Stepwise mutation of a minibinder against an ABM domain-containing protein

The target was an ABM domain-containing protein from Geodermatophilaceae.

Target sequence: MERTVTAPAVGAVGVRALRHDGPVFAVTRLRVSQASAAGLPADLDRLLAALAARPGFLGGESGRCADDPGLWALVTRWDGVGSYRRALSAAEVKVAGAPVWLHAVDEPGAFLPLRDSPGDGGA

Starting binder sequence: NLDLTGFTKEELILMLEIVYESFLKLGEENDSDDETDEEWITFFKKQRLYIRIMKQIVEQLNKN

Modelled complex:
Amino acid sequence: MERTVTAPAVGAVGVRALRHDGPVFAVTRLRVSQASAAGLPADLDRLLAALAARPGFLGGESGRCADDPGLWALVTRWDGVGSYRRALSAAEVKVAGAPVWLHAVDEPGAFLPLRDSPGDGGA
Amino acid sequence: NLDLTGFTKEELILMLEIVYESFLKLGEENDSDDETDEEWITFFKKQRLYIRIMKQIVEQLNKN
């Protein structure tokens, strides 16, 4: 009976953690005009609420760049790329996201962590 | 970039509605956890494309 549970080799674990079955984080940078800035926080709140209701959501926040007031970002974390894709596919997220995505820089935004994340409980 | 200067406001609104409907439908029928990498990549690329098109239509509508 083989039940060997070996600590993953550091290199091998790092490579496997880059696959789509591990957690992901998404970064959406937003170009925000002065005219749009007043309404966008409420739009971001609604989008984050819709995202937070989706299975696999681990957390998120939005913010404004410290030295460029017209550059904002939405960062979210998911337990897998599939959870993120399904969240983006949900009607509630698409509706809430449309006024936000219209400010999005046209660039890829889904990232696979290069290393295992420090456990929040491991603190 | 699209050249949208030849379209009327009414045409741009219709085009925006058509693209938005496609955006709303994207990924709707795929609830599976067994997607290939190709399928995820295609989804993300399509979503960015629809958003890019909608942005350009809205920008043109704002110019009139």
């Amino acid at each position: 009976m083989e039940r060997t549970v070996t600590a993953p080799a550091v290199g091998a674990v790092g490579v496997r953690a880059l696959r789509h079955d591990g957690p992901v984080f998404a970064v959406t940078r937003l170009r925000v005009s002065q005219a749009s800035a007043a309404g966008l926080p409420a739009d971001l709140d609604r989008l984050l609420a819709a995202l937070a209701a989706r299975p696999g959501f681990l957390g998120g926040e939005s913010g404004r760049c410290a030295d460029d007031p017209g550059l904002w970002a939405l960062v979210t974390r998911w337990d897998g790329v599939g959870s993120y894709r399904r969240a983006l596919s949900a009607a509630e997220v698409k509706v809430a996201g449309a006024p936000v995505w219209l400010h999005a820089v046209d660039e890829p935004g889904a990232f696979l962590p290069l290393r295992d994340s420090p456990g929040d409980g491991g603190a | 970039n699209l050249d949208l200067t030849g379209f009327t406001k009414e045409e741009l609104i219709l085009m925006l509605e058509i693209v938005y409907e496609s955006f709303l439908k994207l990924g709707e029928e795929n609830d599976s956890d067994d997607e290939t990498d190709e399928e995820w990549i295609t989804f993300f690329k399509k979503q960015r494309l629809y958003i890019r098109i909608m942005k350009q239509i809205v920008e043109q509508l704002n110019k009139n």

All structures and outcomes described here were computed from models of the binding interface, and none was measured.

Step 1 made R48->K/K55->M in the starting binder and was predicted to be deleterious. Both positions lay in the binder's second helix. R48 had rested against target E107 and P108, whereas K48 hydrogen-bonded to the backbone of target A104. M55 kept contact with target L102 but could not make K55's hydrogen bond to A104. The binder also docked differently, and neither mutation could be blamed alone. The starting design remained the incumbent, the best design so far.

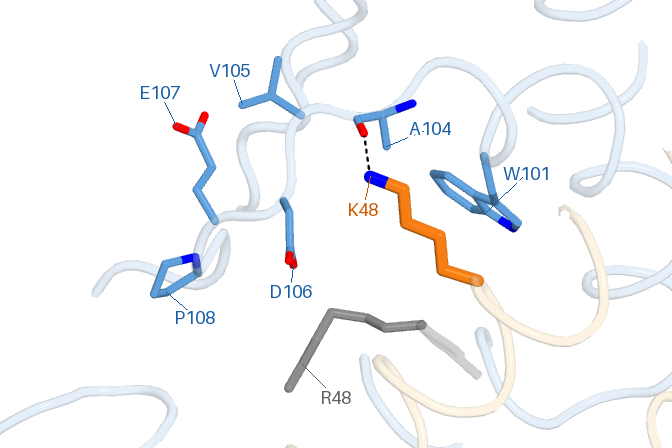
R48->K near target A104, E107 and P108, with the old side chain in gray, the new one in orange and target residues in blue. Here and below, any dashes link polar atoms that lie close in one sampled model; some don't hold up in repeat predictions, and the text doesn't count them.

Step 2, D31->H/F44->M, was also predicted to be deleterious. Loop residue 31 lost only a faint touch on target R85 and R86. In the second helix, F44 had lain against target V81, Y84, L88 and A110, of which methionine reached only L88. The binder shifted and its loop lost backbone hydrogen bonds to R85 and R86, suggesting that the broad ring had helped to seat it.

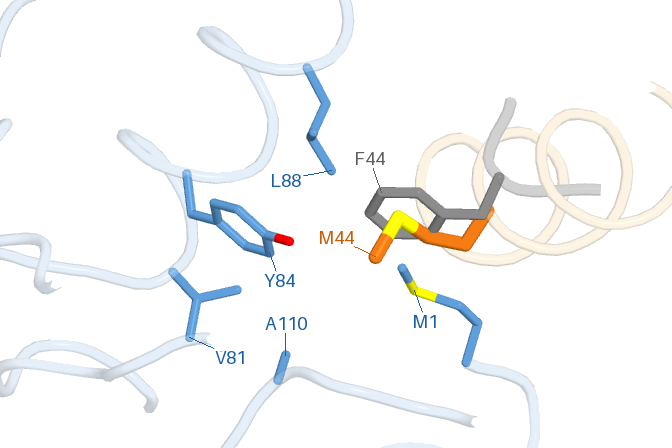
F44->M among target V81, Y84, L88 and A110.

In step 3, G27->D/D37->E was predicted to be beneficial. Loop residue G27 had made a backbone hydrogen bond to target R85, while D27 only grazed R85, S89 and K94. In the second helix, E37 gave up D37's hydrogen bond to target H20 and scarcely reached it. These thinner contacts did not explain the gain. Both mutations were carried forward in the new incumbent.

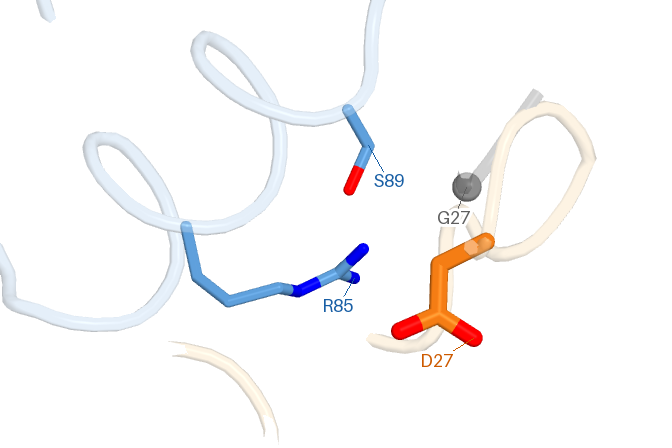
G27->D beside target R85 and S89.

D27->G/E28->S, in step 4, was predicted to be neutral, so the incumbent stayed. Glycine regained its backbone hydrogen bond to target R85, and S28 brushed target S89 where E28 had brushed both S89 and K94. Unless the two effects cancelled, neither of these acidic loop side chains contributed much.

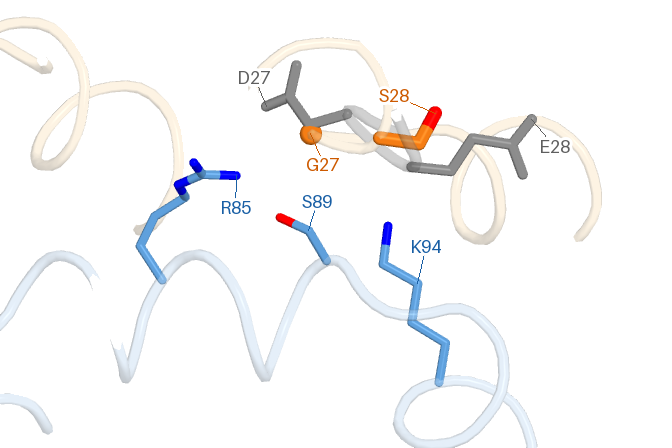
D27->G/E28->S near target R85, S89 and K94.

Step 5 combined E28->W/F43->E/R48->K and was predicted to be strongly deleterious. W28 gained packing against target R85, R86, L88 and S89, along with hydrogen bonds. However, F43 in the second helix had covered R85 and L88, and glutamate held no lasting contact there, while K48 only skimmed target E107. The binder shifted, and its F23 lost a hydrogen bond to target K94 and contact with W101. The new loop contacts apparently could not make up for what the helices lost.

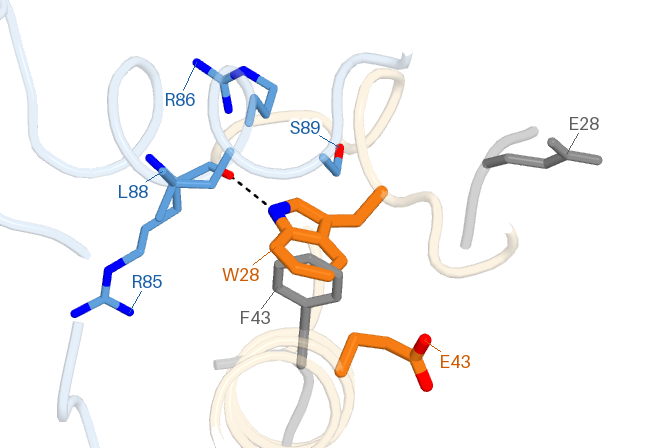
E28->W/F43->E near target R85, R86, L88 and S89, with the old binder superimposed on the new pose.

For step 6, L26->Q/R48->I, the prediction was again strongly deleterious. Loop residue 26 kept its hydrogen bond to target K94, which came from the binder's backbone. I48 retained target P108 but lost E107, and binder F23 came away from target W101. That aromatic contact may have mattered, although such modest changes only partly accounted for so large a drop.

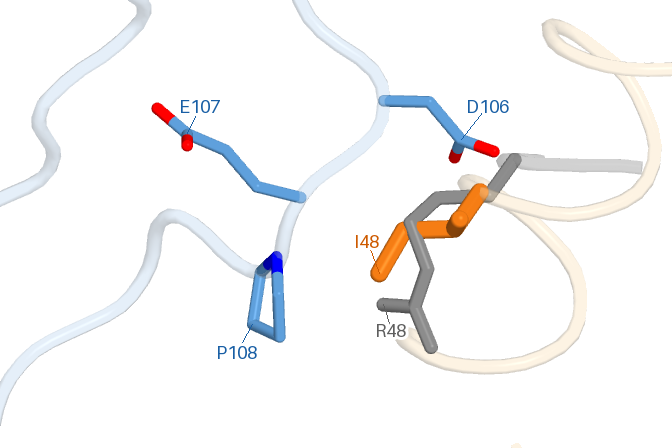
R48->I beside target D106, E107 and P108.

Step 7 tried N30->E/K55->V, which was predicted to be neutral and was not kept. In the loop, E30 lost N30's packing and backbone hydrogen bond with target R85. V55 still met target L102 but made no bond to A104. Binder S32 and V58 also let go of target R86 and L102, respectively, so none of these lost contacts seemed indispensable.

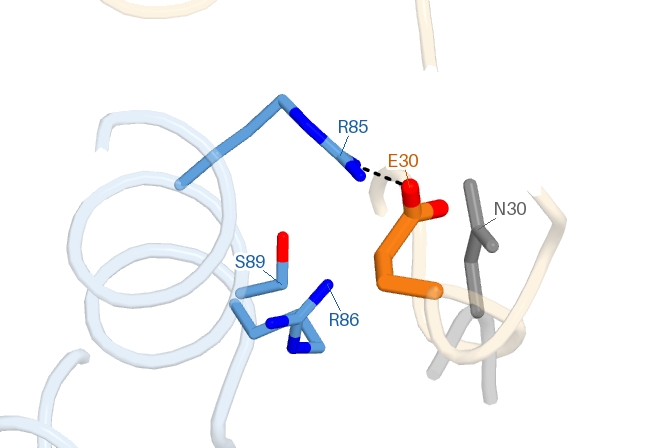
N30->E near target R85, R86 and S89.

The mutations of step 8, F23->L/E37->D/I41->M, were predicted to be strongly deleterious. In the first helix, L23 preserved the backbone hydrogen bond to target K94 but lost the ring's packing against K94 and W101. Position 41 had no stable target contact either way. New salt bridges, from binder D37 to target R19 and from binder D27 to target R85, did not rescue the design. Losing the ring was a plausible cause, since a flat aromatic face suits both a tryptophan and the hydrocarbon stem of a lysine.

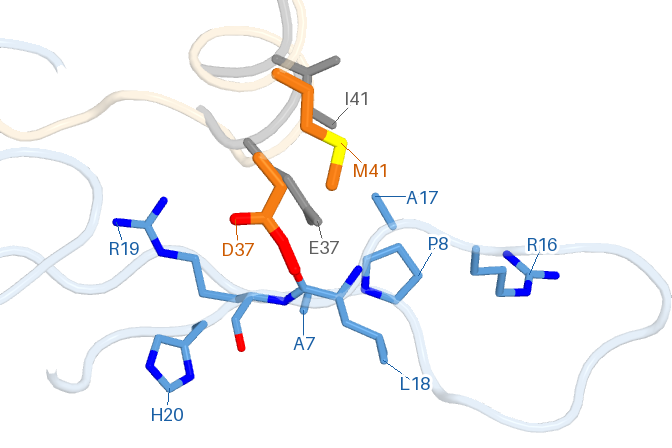
E37->D/I41->M near target L18, R19 and H20.

In step 9, L24->D/N30->Q was predicted to be strongly deleterious. The variant could not be placed reliably on the target, so its contacts were unknown. L24, in the first helix, had leaned on target K94, and N30 on target R85. Because position 30 had tolerated glutamate, the likelier cause was replacing a nonpolar leucine with a short, charged side chain, even next to a lysine.

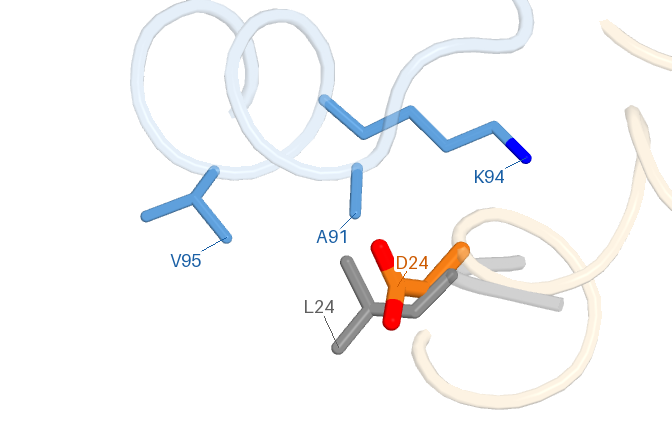
L24->D near target A91, K94 and V95, with the variant superimposed on the earlier design's pose.

Step 10 introduced Y20->Q/K25->R/E37->D, a set predicted to be strongly deleterious. Y20, in the first helix, had lightly touched target V95 and A98, and glutamine lost even that. Residue 25 stayed at the fringe of target K94. D37 recovered its hydrogen bond to target H20, and binder D27 formed a salt bridge with target R85. As in step 8, added polar contacts accompanied a lost ring and a poorer result, though the contacts did not explain the size of the loss.

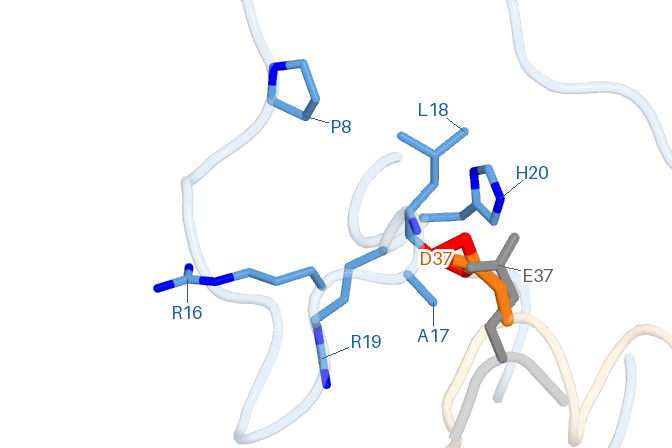
E37->D beside target L18, R19 and H20.

Step 11 introduced Y20->F/D27->G/R48->L and was predicted to be beneficial. Lacking tyrosine's hydroxyl, F20 settled against target V95 and A98, a nonpolar surface suited to a plain ring, and nearby binder L24 gained contact with target A91. The backbone of G27 hydrogen-bonded to target R85 and S89, while L48 lay against target E107. Closer packing of the first helix was a reasonable explanation, but no mutation was tested alone. All three passed into the incumbent.

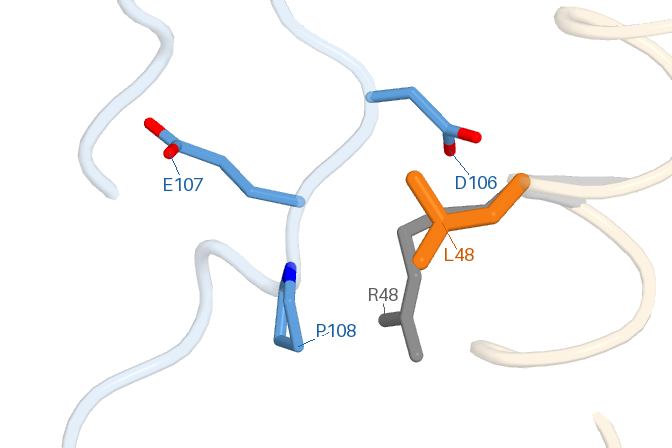
R48->L beside target D106, E107 and P108.

The single mutation of step 12, K55->D, was predicted to be strongly deleterious. Lysine had lain along target L102 and hydrogen-bonded to the backbone of A104, whereas aspartate yielded no trustworthy docked arrangement. Valine had dropped that bond without evident cost in step 7. The problem was therefore more probably a short, negative side chain beside nonpolar L102, a backbone carbonyl and the nearby target D106.

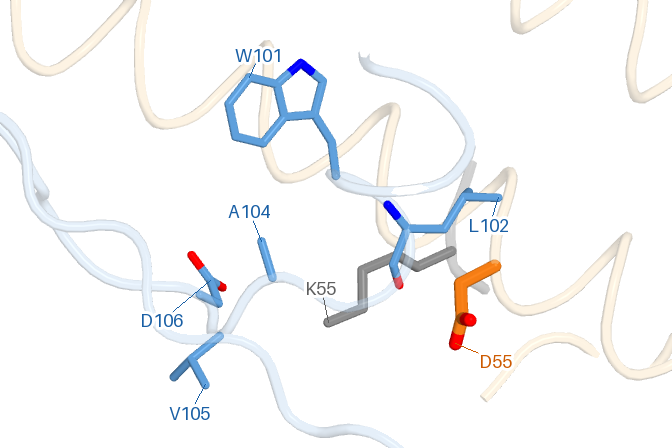
K55->D near target L102, A104 and D106.

D33->Y followed in step 13 and was predicted to be neutral. This loop residue exchanged a salt bridge with target R86 for packing against the same arginine. An aromatic ring can lie favorably along arginine, so one interaction may have replaced the other. The incumbent kept D33.

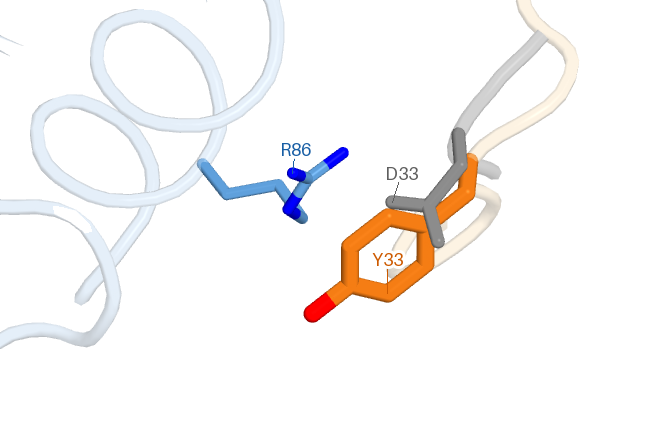
D33->Y beside target R86.

In step 14, the pair L24->G/F44->M was predicted to be strongly deleterious. G24 kept the backbone hydrogen bond to target K94 but had no side chain to set against A91 and K94. M44 again reached only target L88, where phenylalanine had also covered V81, Y84, R85 and A110. Both mutations removed nonpolar packing, and their shares of the loss could not be separated.

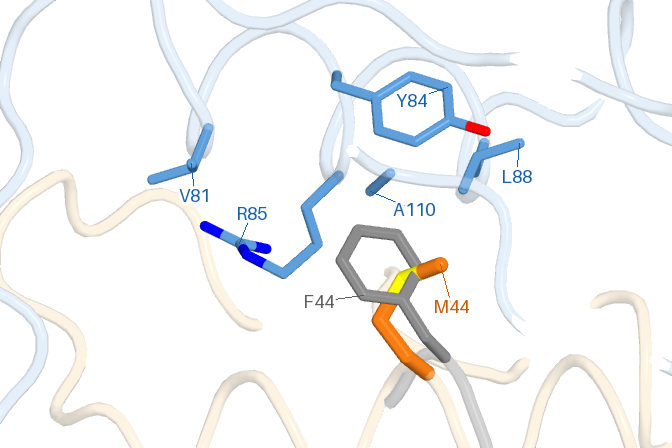
F44->M among target V81, Y84, R85, L88 and A110.

Step 15 made Q47->F alone, and it was predicted to be beneficial. From the second helix, glutamine had hardly reached target L88 and W101. Phenylalanine pressed against both, and neighboring binder F43 gained contact with target S89. The ring probably filled an underused hydrophobic space between the leucine and the tryptophan. F47 joined the incumbent.

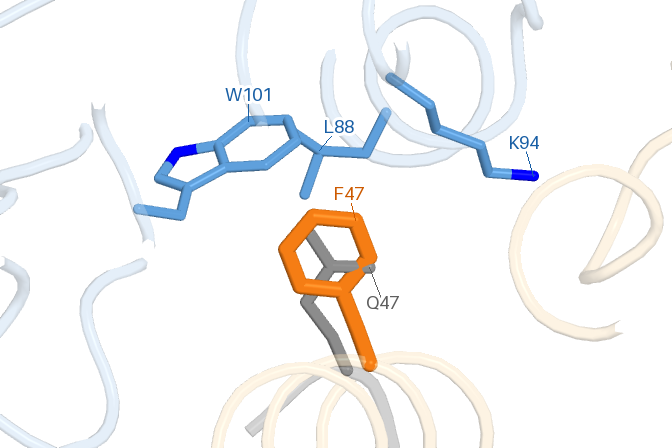
Q47->F near target L88, K94 and W101.

F47->Y/K55->F, in step 16, was predicted to be strongly deleterious. Y47 kept target L88 and W101 and added a hydrogen bond to the L88 backbone. F55 met target L102 but lost the bond to A104. The binder shifted, separating its L24 from target A91 and breaking loop hydrogen bonds to target R85 and R86. Either the added hydroxyl or the bulk at position 55 could have displaced it.

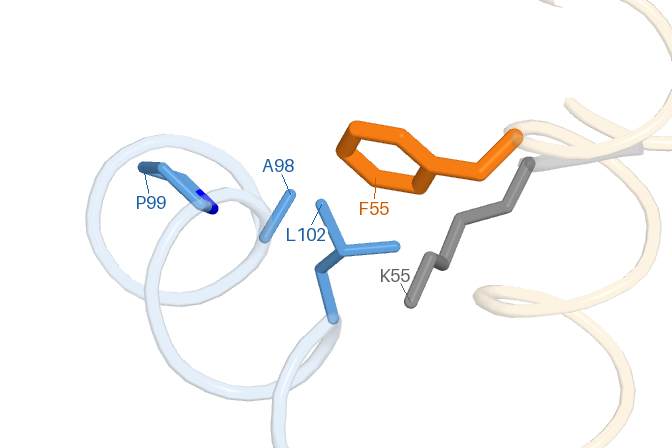
K55->F near target A98, P99 and L102, with the old binder superimposed on the new pose.

Step 17, D33->E, was predicted to be neutral and left the incumbent unchanged. The longer side chain lost the salt bridge and made only glancing contact with target R86. Together with step 13, this suggested that the bridge was dispensable.

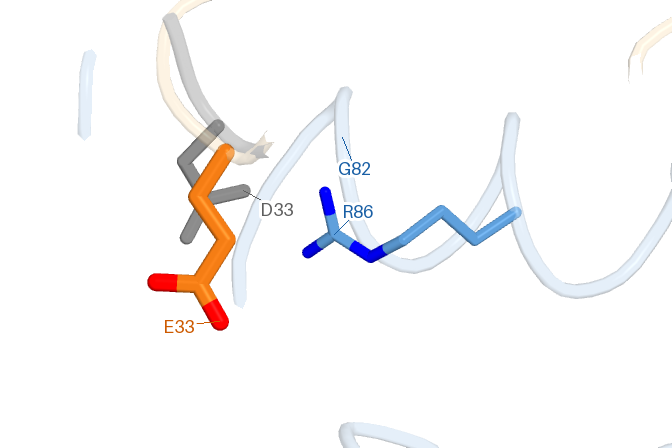
D33->E near target G82 and R86.

The best design overall came from step 15 and was predicted to be far better than the start, with a confidently modelled interface. It carried Y20->F/D37->E/Q47->F/R48->L, position 27 having returned to glycine.

Final binder sequence: NLDLTGFTKEELILMLEIVFESFLKLGEENDSDDETEEEWITFFKKFLLYIRIMKQIVEQLNKN

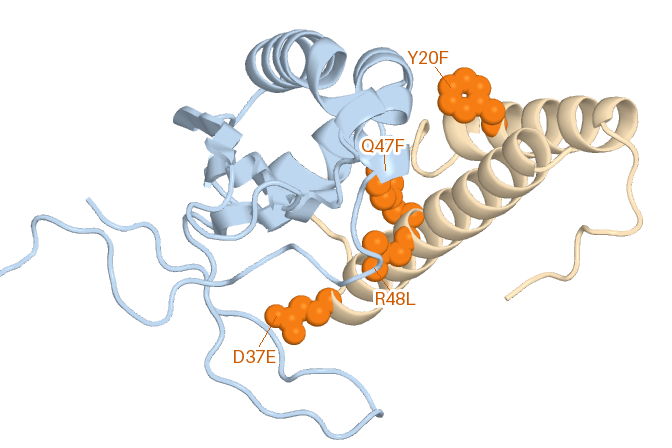
The final complex, with the target in pale blue, the binder in pale orange and side chains that differ from the start as orange spheres.

Against this target, the predictions favored large nonpolar side chains on both binder helices. In the first, F20 met target V95 and A98, F23 met K94 and W101, and L24 met A91 and K94. In the second, F43 and F44 covered the surface around target L88, and F47 spanned L88 and W101, the only gain traced to a single mutation. Lysine suited binder position 55, where valine appeared tolerable and aspartate was strongly disfavored. E37 and L48 arrived with other mutations, so their own value remained uncertain. Loop positions 27, 28, 30 and 33 each accepted some change. The changes to avoid were those that shrank the binder's nonpolar anchors or made them polar, since such variants were predicted to fare worse even when they gained hydrogen bonds or salt bridges elsewhere.